Designing a minibinder against a putative restriction endonuclease domain-containing protein

The target was a putative restriction endonuclease domain-containing protein, or possibly one domain of it, with this sequence: MPVRVVDERKEPIAGPYVVRMGGWTLERYLAEAPEDQIWEFVRGEVVMHSPATAEHQDVVIFLLRLLAGYCEARGWGKVLAGPAALQVLPDVVREPDLFVLPPEEISRARGVPLTVRPVLVVEVASPATRGMDLGEKALEYREAGIPEYWVVDRERQEVVVQRVRGESVEVTRVREGRLVSEAVPGFWLAVEWLFQEPLPPAEPCLRRILGSGEEIGGRLDEA

The starting design was a minibinder of 65 residues: SKRFVIDLYLPPDGDPSSSILISLTIDADDDDDEIDVEVDLPPGRKSVEIELADGRTFRLRRRRR

The two are predicted to dock like this:
């Protein structure tokens, strides 16, 4: 294991945790980052994350099923999930939980790191990452010109939405009702779905998203 | 000597709903394999060890006062 975080008994510490280490170069990161750990590079620092919890993965998979199912059904775009490495800026490589490529970027989705330009990035926050998700990541994604960025925070029961609008940036906090994506045309979700315990089944939710005009067949909405 | 800047975001033992930042700046020679540091660890944690692939180890121990 290239980097381990252990307790006094040499047992792995339960996450979520983040380790940041300075004194790295992009070239060193690209050569040395372990394939089986989550490492990011931010302007001379490597950022290593604890393994994802099942709870975190449940949310990511729910969103993945909605976004990827939607994009497939509409023949529009492509969804990628971590651990896909994305070069956000020349000196920043991130591994977002999810990101959505517009159709024109699909053929370029090759290699490590990816140099594609997503239209939507989604991060599922933990206490260890929240400050970073709402701070430096938000600034990095804005600087990169990513049109829409979501931070899903189940503990605070909100989704923070950043939208780049020309030279300005709009930040909103959505705690109830529909969150409508501007970057993924026609996609929406009820933010309450993200806050349920357990999460609702994804398929009925996706049917509601796809069946906005299917009033007879789209009325079944039980989780 | 080499400067290590390490930030560790770590929850209290048994409480994954919060996270505490532990910031380290350490100057160490390239041949220092074990570096012990006293820090304010989250509740329930007496020590934390970060083991690097090059064999280097940072042992964080709870500050005694």
């Amino acid at each position: 294991m290239p980097v381990r975080v252990v307790d006094e008994r040499k047992e792995p510490i339960a996450g979520p945790y983040v380790v940041r280490m300075g004194g790295w170069t992009l070239e060193r990161y690209l050569a040395e980052a372990p394939e089986d750990q989550i490492w990011e590079f931010v302007r001379g620092e490597v950022v290593m994350h604890s393994p994802a919890t099942a709870e975190h993965q449940d949310v990511v998979i729910f969103l993945l099923r909605l976004l990827a199912g939607y994009c497939e059904a509409r023949g529009w775009g492509k969804v990628l999930a971590g651990p896909a490495a994305l070069q956000v800026l020349p000196d920043v490589v991130r591994e977002p939980d999810l990101f959505v490529l517009p159709p024109e970027e699909i053929s370029r989705a090759r290699g490590v790191p990816l140099t594609v330009r997503p239209v939507l990035v989604v991060e599922v926050a933990s206490p260890a990452t929240r400050g970073m998700d709402l701070g430096e990541k938000a600034l990095e994604y804005r600087e990169a010109g990513i049109p829409e960025y979501w931070v899903v925070d189940r503990e605070r029961q909100e989704v923070v939405v950043q939208r780049v609008r020309g030279e300005s940036v709009e930040v909103t906090r959505v705690r109830e009702g529909r969150l409508v994506s501007e970057a993924v045309p026609g996609f929406w979700l009820a933010v309450e779905w993200l806050f349920q315990e357990p999460l609702p089944p994804a398929e009925p939710c996706l049917r509601r998203i796809l069946g906005s005009g299917e009033e007879i067949g789209g009325r079944l909405d039980e989780a | 000597s080499k400067r290590f800047v390490i930030d560790l975001y770590l929850p209290p033992d048994g409480d994954p709903s919060s996270s505490i930042l532990i910031s380290l700046t350490i100057d160490a020679d390239d041949d220092d394999d074990e570096i012990d540091v006293e820090v304010d660890l989250p509740p329930g944690r007496k020590s934390v060890e970060i083991e690097l692939a090059d064999g280097r180890t940072f042992r964080l121990r709870r500050r005694r006062r």

The site lay mostly near the target's N terminus, where the binder paired with exposed strand edges. In the binder's first strand, V5, D7 and Y9 made backbone hydrogen bonds with target G22, R20 and V18, respectively. In its fourth strand and the following loop, E49, E51 and A53 did the same with target V6, R4 and P2. Around these pairings the target offered nonpolar side chains, including V3, I13, M21 and M132, and the positive charges of R4, K10 and R20.

All structures and outcomes here were computed, by predicting each complex and assessing its interface, and none was measured. Each variant was compared with its parent, the best design up to that point, and replacements always refer to binder residues.

With D7->E/E51->W, predicted affinity fell. In the parent, binder D7 lay against target R20, while binder E51 formed salt bridges with target R4 and K10. Glutamate lengthened the first side chain and tryptophan removed the charge of the second. The lost charge was a plausible cost, but the variant could not be placed reliably on the target, so its new contacts were unknown.

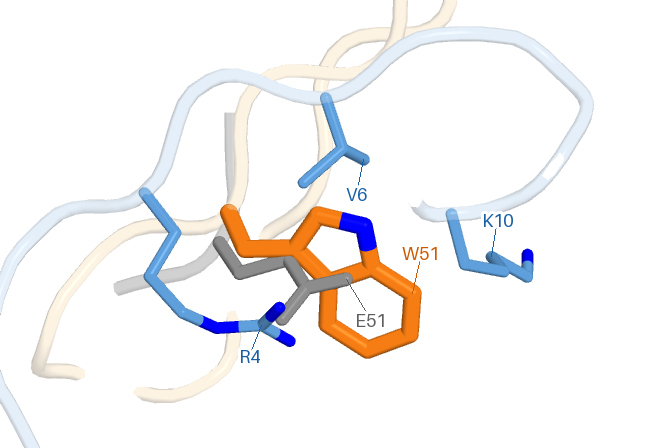
Binder E51->W beside target R4, V6 and K10, with the old side chain in gray, the new one in orange and target residues in blue. Dashes in these pictures mark polar contacts in a single prediction; the text goes by what most predictions agree on, which may be fewer bonds.

The replacements S47->E/L52->Y lowered predicted affinity. Binder S47 had only grazed target D7 and E8, whereas binder L52 had rested on target V3 and M21. No dependable arrangement emerged for the variant. Glutamate may have been repelled by the acidic neighbours, or the rigid tyrosine ring may have fitted poorly where leucine had been.

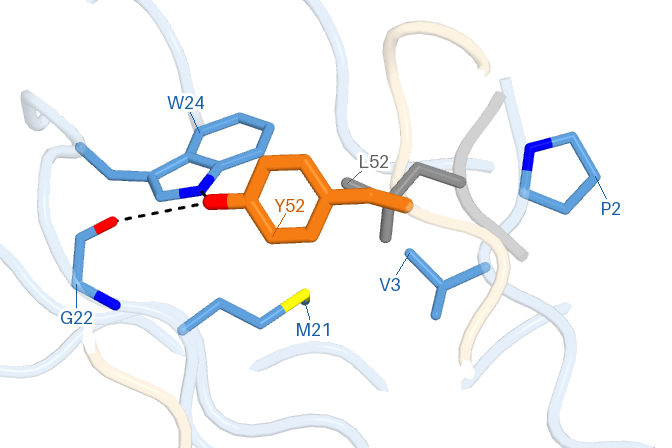
Binder L52->Y with target P2, V3, M21, G22 and W24.

For L10->E/V48->W, predicted affinity fell sharply. Both positions had been near target I13, with binder V48 packed against it and binder L10 brushing it and target Y17. The variant's position was uncertain, but a charge and a very large ring introduced around the same nonpolar patch could each have been disruptive.

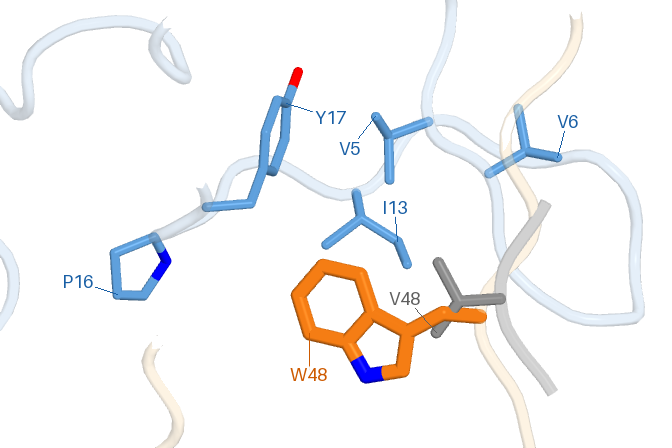
Binder V48->W among target V5, V6, I13, P16 and Y17.

The variant Y9->F/R45->F showed a large fall in predicted affinity. Binder Y9 had lain across target V18, R20, A128 and M132, and binder R45, in a loop, had just reached target I13 and A14. One replacement removed a hydroxyl, and the other exchanged a flexible charged chain for a hydrophobic ring. With no trustworthy complex to inspect, this variant alone could not show which mattered.

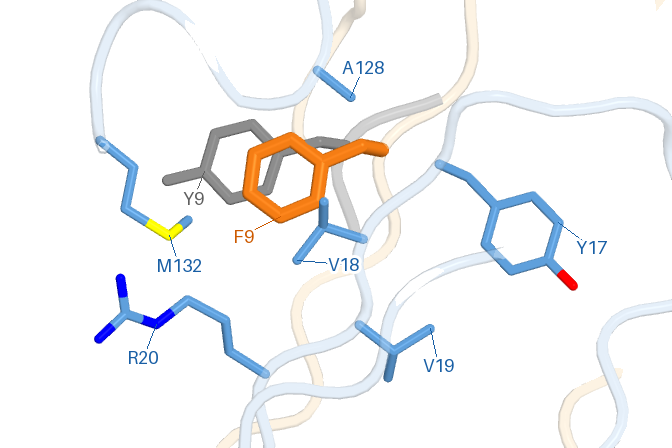
Binder Y9->F, overlaid on the parent's pose, with target Y17, V18, V19, R20, A128 and M132.

After I6->E/S18->I, predicted affinity dropped steeply. Binder I6 had packed against target M21, and binder S18 had made only slight contact with target P127. The new contacts could not be established. Burying a carboxylate is costly, so glutamate beside the nonpolar methionine was a reasonable suspect, although the loop replacement could have contributed.

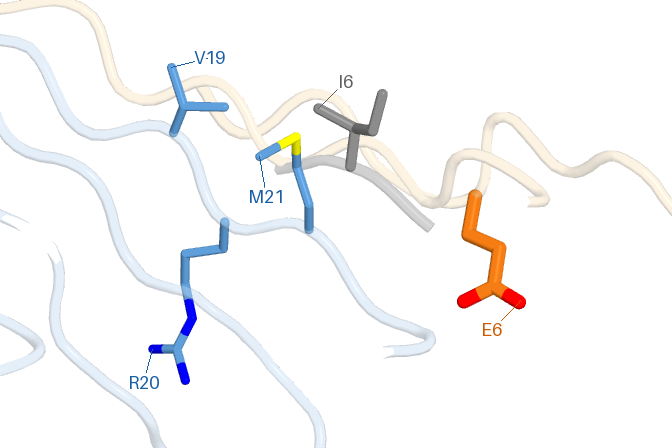
Binder I6->E, overlaid on the parent's pose, near target V19, R20 and M21.

Combining D7->Q/L10->Y made predicted affinity fall. Glutamine removed the negative charge that binder D7 had held beside target R20, and tyrosine added bulk where binder L10 had skimmed target I13 and Y17. The variant had no well-defined placement. Both departures from aspartate had now accompanied a fall, suggesting that a short acid suited the position, though neither was tested alone.

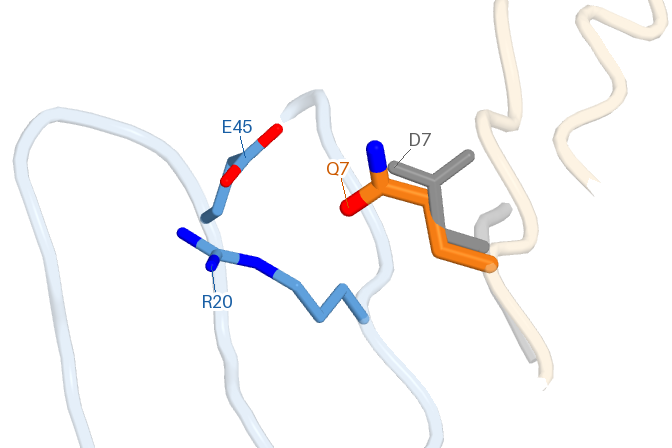
Binder D7->Q, overlaid on the parent's pose, with target R20 and E45.

With L10->F/S19->Y, predicted affinity was essentially unchanged. Binder F10 found no steady contact, and binder Y19 only brushed target P127, where the serine had packed against both P127 and A128. The binder also shifted along the target strand. Backbone bonds to target G22 and R20 passed from binder V5 and D7 to binder R3 and V5, and binder F4 took over from I6 against target M21. A slip of two residues keeps side chains on the same face of a strand, which may explain the similar result. The starting design remained the parent.

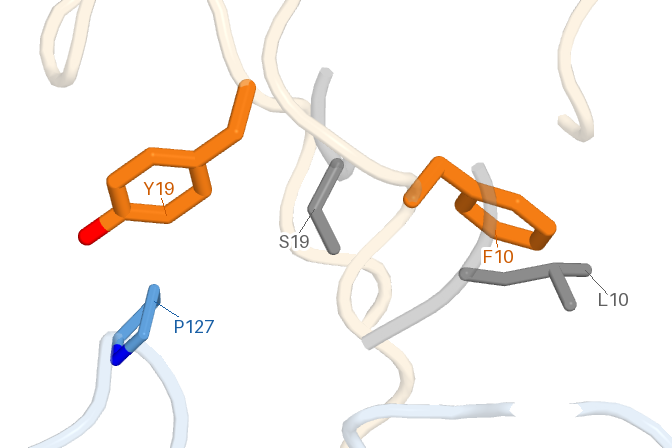
Binder S19->Y and L10->F with target P127, the old binder overlaid on the new pose.

The pair L10->P/E51->D sent predicted affinity far down, and no reliable complex was obtained. Proline lacks an amide hydrogen and restricts the backbone, so it may have distorted the strand next to the bond between binder Y9 and target V18. Aspartate kept the charge of binder E51 but had less reach toward target R4 and K10.

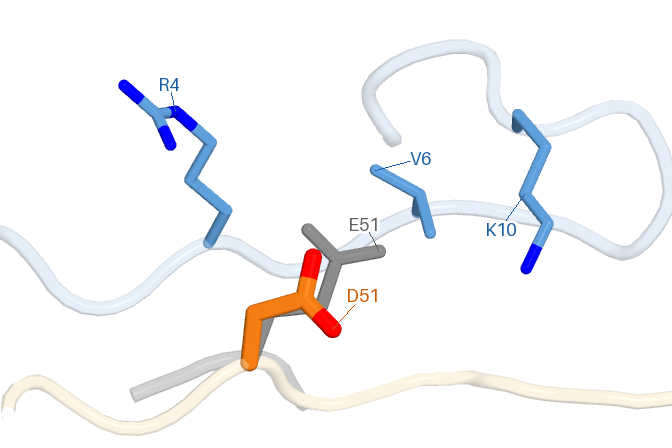
Binder E51->D beside target R4, V6 and K10.

For S18->W/I50->W, the result was a large fall in predicted affinity. Binder S18 had been in marginal contact with target P127, as had binder I50 with target V3, R4 and V19. Light contact does not guarantee spare room, and either tryptophan may have crowded the interface or the binder's own fold. The variant's structure was too uncertain to confirm this.

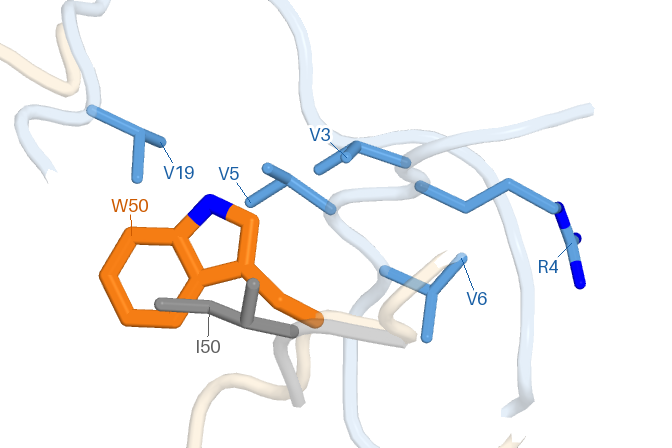
Binder I50->W, overlaid on the parent's pose, with target V3, R4, V5, V6 and V19.

The variant S18->D/E51->I had lower predicted affinity. Isoleucine generally suits strands, but it could not replace the salt bridges from binder E51 to target R4 and K10, and the aspartate added a charge near target P127. The binder's placement was again unresolved. Tryptophan, aspartate and isoleucine at position 51 had each appeared in a poorer variant, consistent with a preference for both the charge and the length of glutamate, although each came with another replacement.

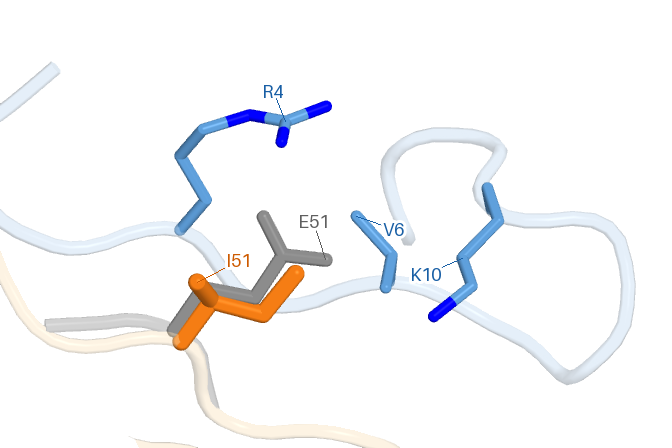
Binder E51->I with target R4, V6 and K10.

With S17->T/L52->M, predicted affinity rose greatly. Binder S17 had merely grazed target P127 and E155, whereas threonine packed against E155. Binder M52 met the same partners as leucine, target V3 and M21. Its unbranched, flexible chain may have adapted to that nonpolar surface better than leucine or the earlier tyrosine, but the gain could not be assigned to either replacement. Both were carried forward in the new parent.

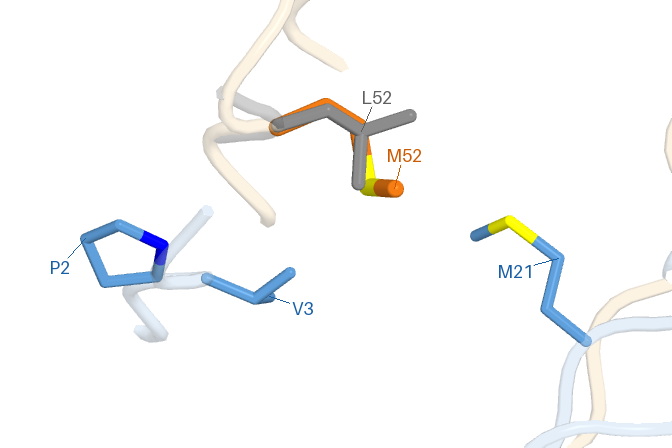
Binder L52->M beside target P2, V3 and M21.

The replacements V5->T/Y9->F left predicted affinity about level. Binder T5 kept the backbone pairing with target G22 and added a side-chain hydrogen bond to that residue's backbone. Binder F9 preserved the tyrosine's contacts with target V18, R20, A128 and M132, while binder T17 lost its packing against target E155. The tyrosine hydroxyl thus seemed dispensable here, which cast suspicion on R45->F in the earlier pairing, although the parent differed. Neither replacement was kept.

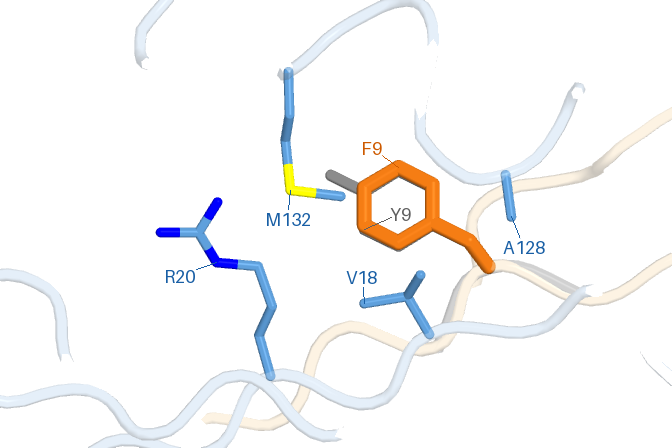
Binder Y9->F among target V18, R20, A128 and M132.

After L10->A/E49->V, predicted affinity fell heavily. Binder E49 had paired with the backbone of target V6, packed against target V6 and K10, and formed a salt bridge with that lysine. Valine offered neither the charge nor the reach, and alanine shortened a side chain near target I13 and Y17. The lost salt bridge was a plausible cause, though the variant gave no dependable contacts to check.

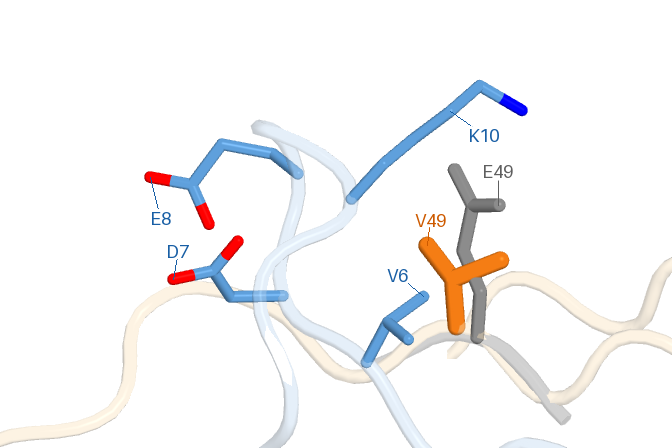
Binder E49->V with target V6, D7, E8 and K10.

The pair I50->V/A53->P raised predicted affinity. Binder V50, like the isoleucine, only brushed target V3 and R4. Binder A53 had packed against target M1 and P2 and hydrogen-bonded to the backbone of P2. Proline gave up that bond and settled against target V3, M21, W24 and W39. Its ring is well suited to aromatic surfaces, making this a likely source of the rise, although it was not tested alone.

Elsewhere, binder L8, L10 and E51 gained packing against target V19, Y17 and R4, respectively. Binder I6 and T17 no longer packed against target M21 and E155, and the salt bridge from binder E51 to target K10 disappeared, so those contacts were apparently not essential. This variant became the parent.

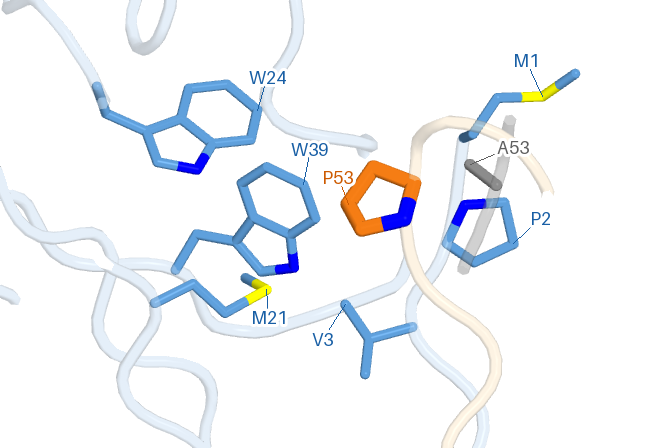
Binder A53->P with target M1, P2, V3, M21, W24 and W39.

For V50->M/P53->M, predicted affinity fell. Binder M50 made only glancing contact with target R4, V5 and V19. Of the proline's partners, binder M53 retained just target W39, and binder L8 and L10 lost their packing against target V19 and Y17. This suggested that the compact, rigid shape of proline mattered more than hydrophobic bulk, though position 50 may have shared the cost.

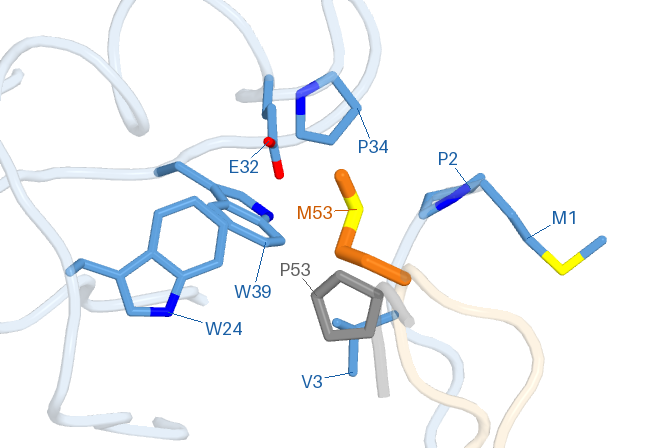
Binder P53->M with target M1, P2, V3, W24, E32, P34 and W39.

The variant V5->G/L8->F brought a steep fall in predicted affinity. Binder V5 had bonded to target G22 through its backbone, and binder L8 had rested on target V19. Glycine can make the same bond, but its flexibility may have loosened the strand in a way that the branched threonine had not. Phenylalanine might also have been too large beside target V19. The complex was too poorly defined to decide.

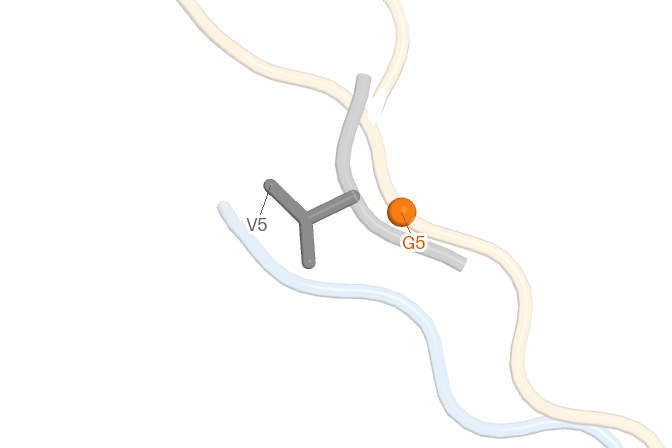
Binder V5->G, overlaid on the parent's pose, with no target residue close enough to be drawn.

With Y9->R/T17->I, predicted affinity fell greatly. Binder T17 had scarcely reached target P127 and E155, but binder Y9 had covered target V18, R20, A128 and M132. Unlike phenylalanine, arginine removed the aromatic ring and would have brought a positive charge near target R20. That was the likelier explanation, though the variant could not be confidently positioned.

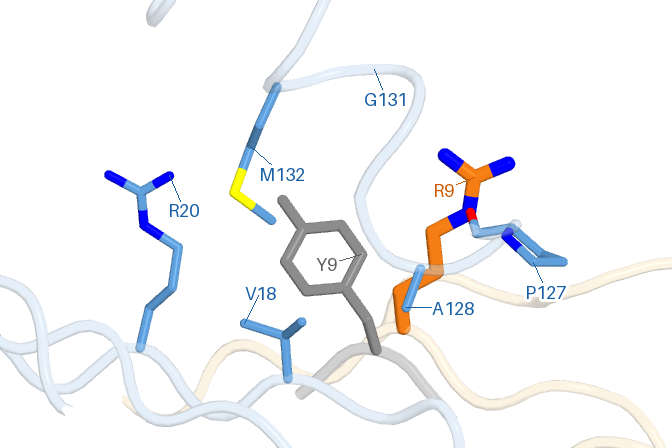
Binder Y9->R, overlaid on the parent's pose, with target V18, R20, P127, A128, G131 and M132.

The best design overall carried S17->T/I50->V/L52->M/A53->P. It had a confidently modelled interface and far higher predicted affinity than the start, and its sequence was: SKRFVIDLYLPPDGDPTSSILISLTIDADDDDDEIDVEVDLPPGRKSVEVEMPDGRTFRLRRRRR

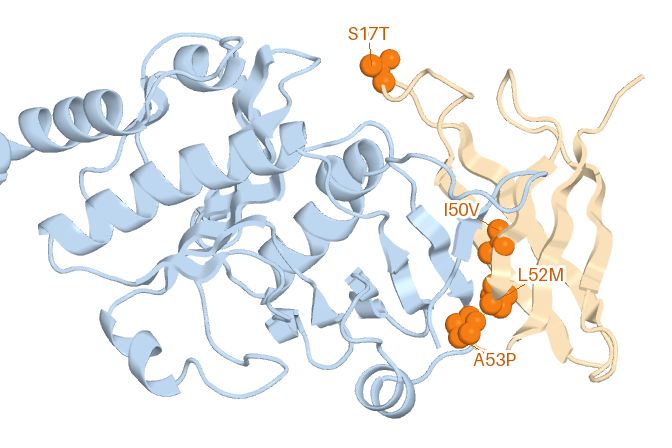
The whole final complex, with the target in pale blue, the binder in pale orange and side chains that differ from the start as orange spheres.

The predictions favored a binder that paired with both target strands, through binder positions 5, 7 and 9 on one side and 49 and 51 on the other. Along the first strand they favored valine or threonine at 5, aspartate at 7 beside target R20, leucines at 8 and 10 against target V19 and Y17, and an aromatic ring at 9 over target V18, R20, A128 and M132. Along the fourth they favored valine at 48 against target I13, glutamates at 49 and 51 for target K10 and R4, and a modest aliphatic residue at 50. The rises in predicted affinity came with flexible methionine at 52 against target M21, alongside threonine at 17, and with proline at 53 against target V3, M21, W24 and W39, alongside valine at 50.

Because replacements came in pairs, these preferences remained inferences. Within that limit, the predictions disfavored glycine or proline inside the pairing strands, new charges at binder positions 6, 9 and 10, bulky rings at 8, 48, 50 and 52, and shortening or neutralizing the glutamates that faced the target's positive side chains.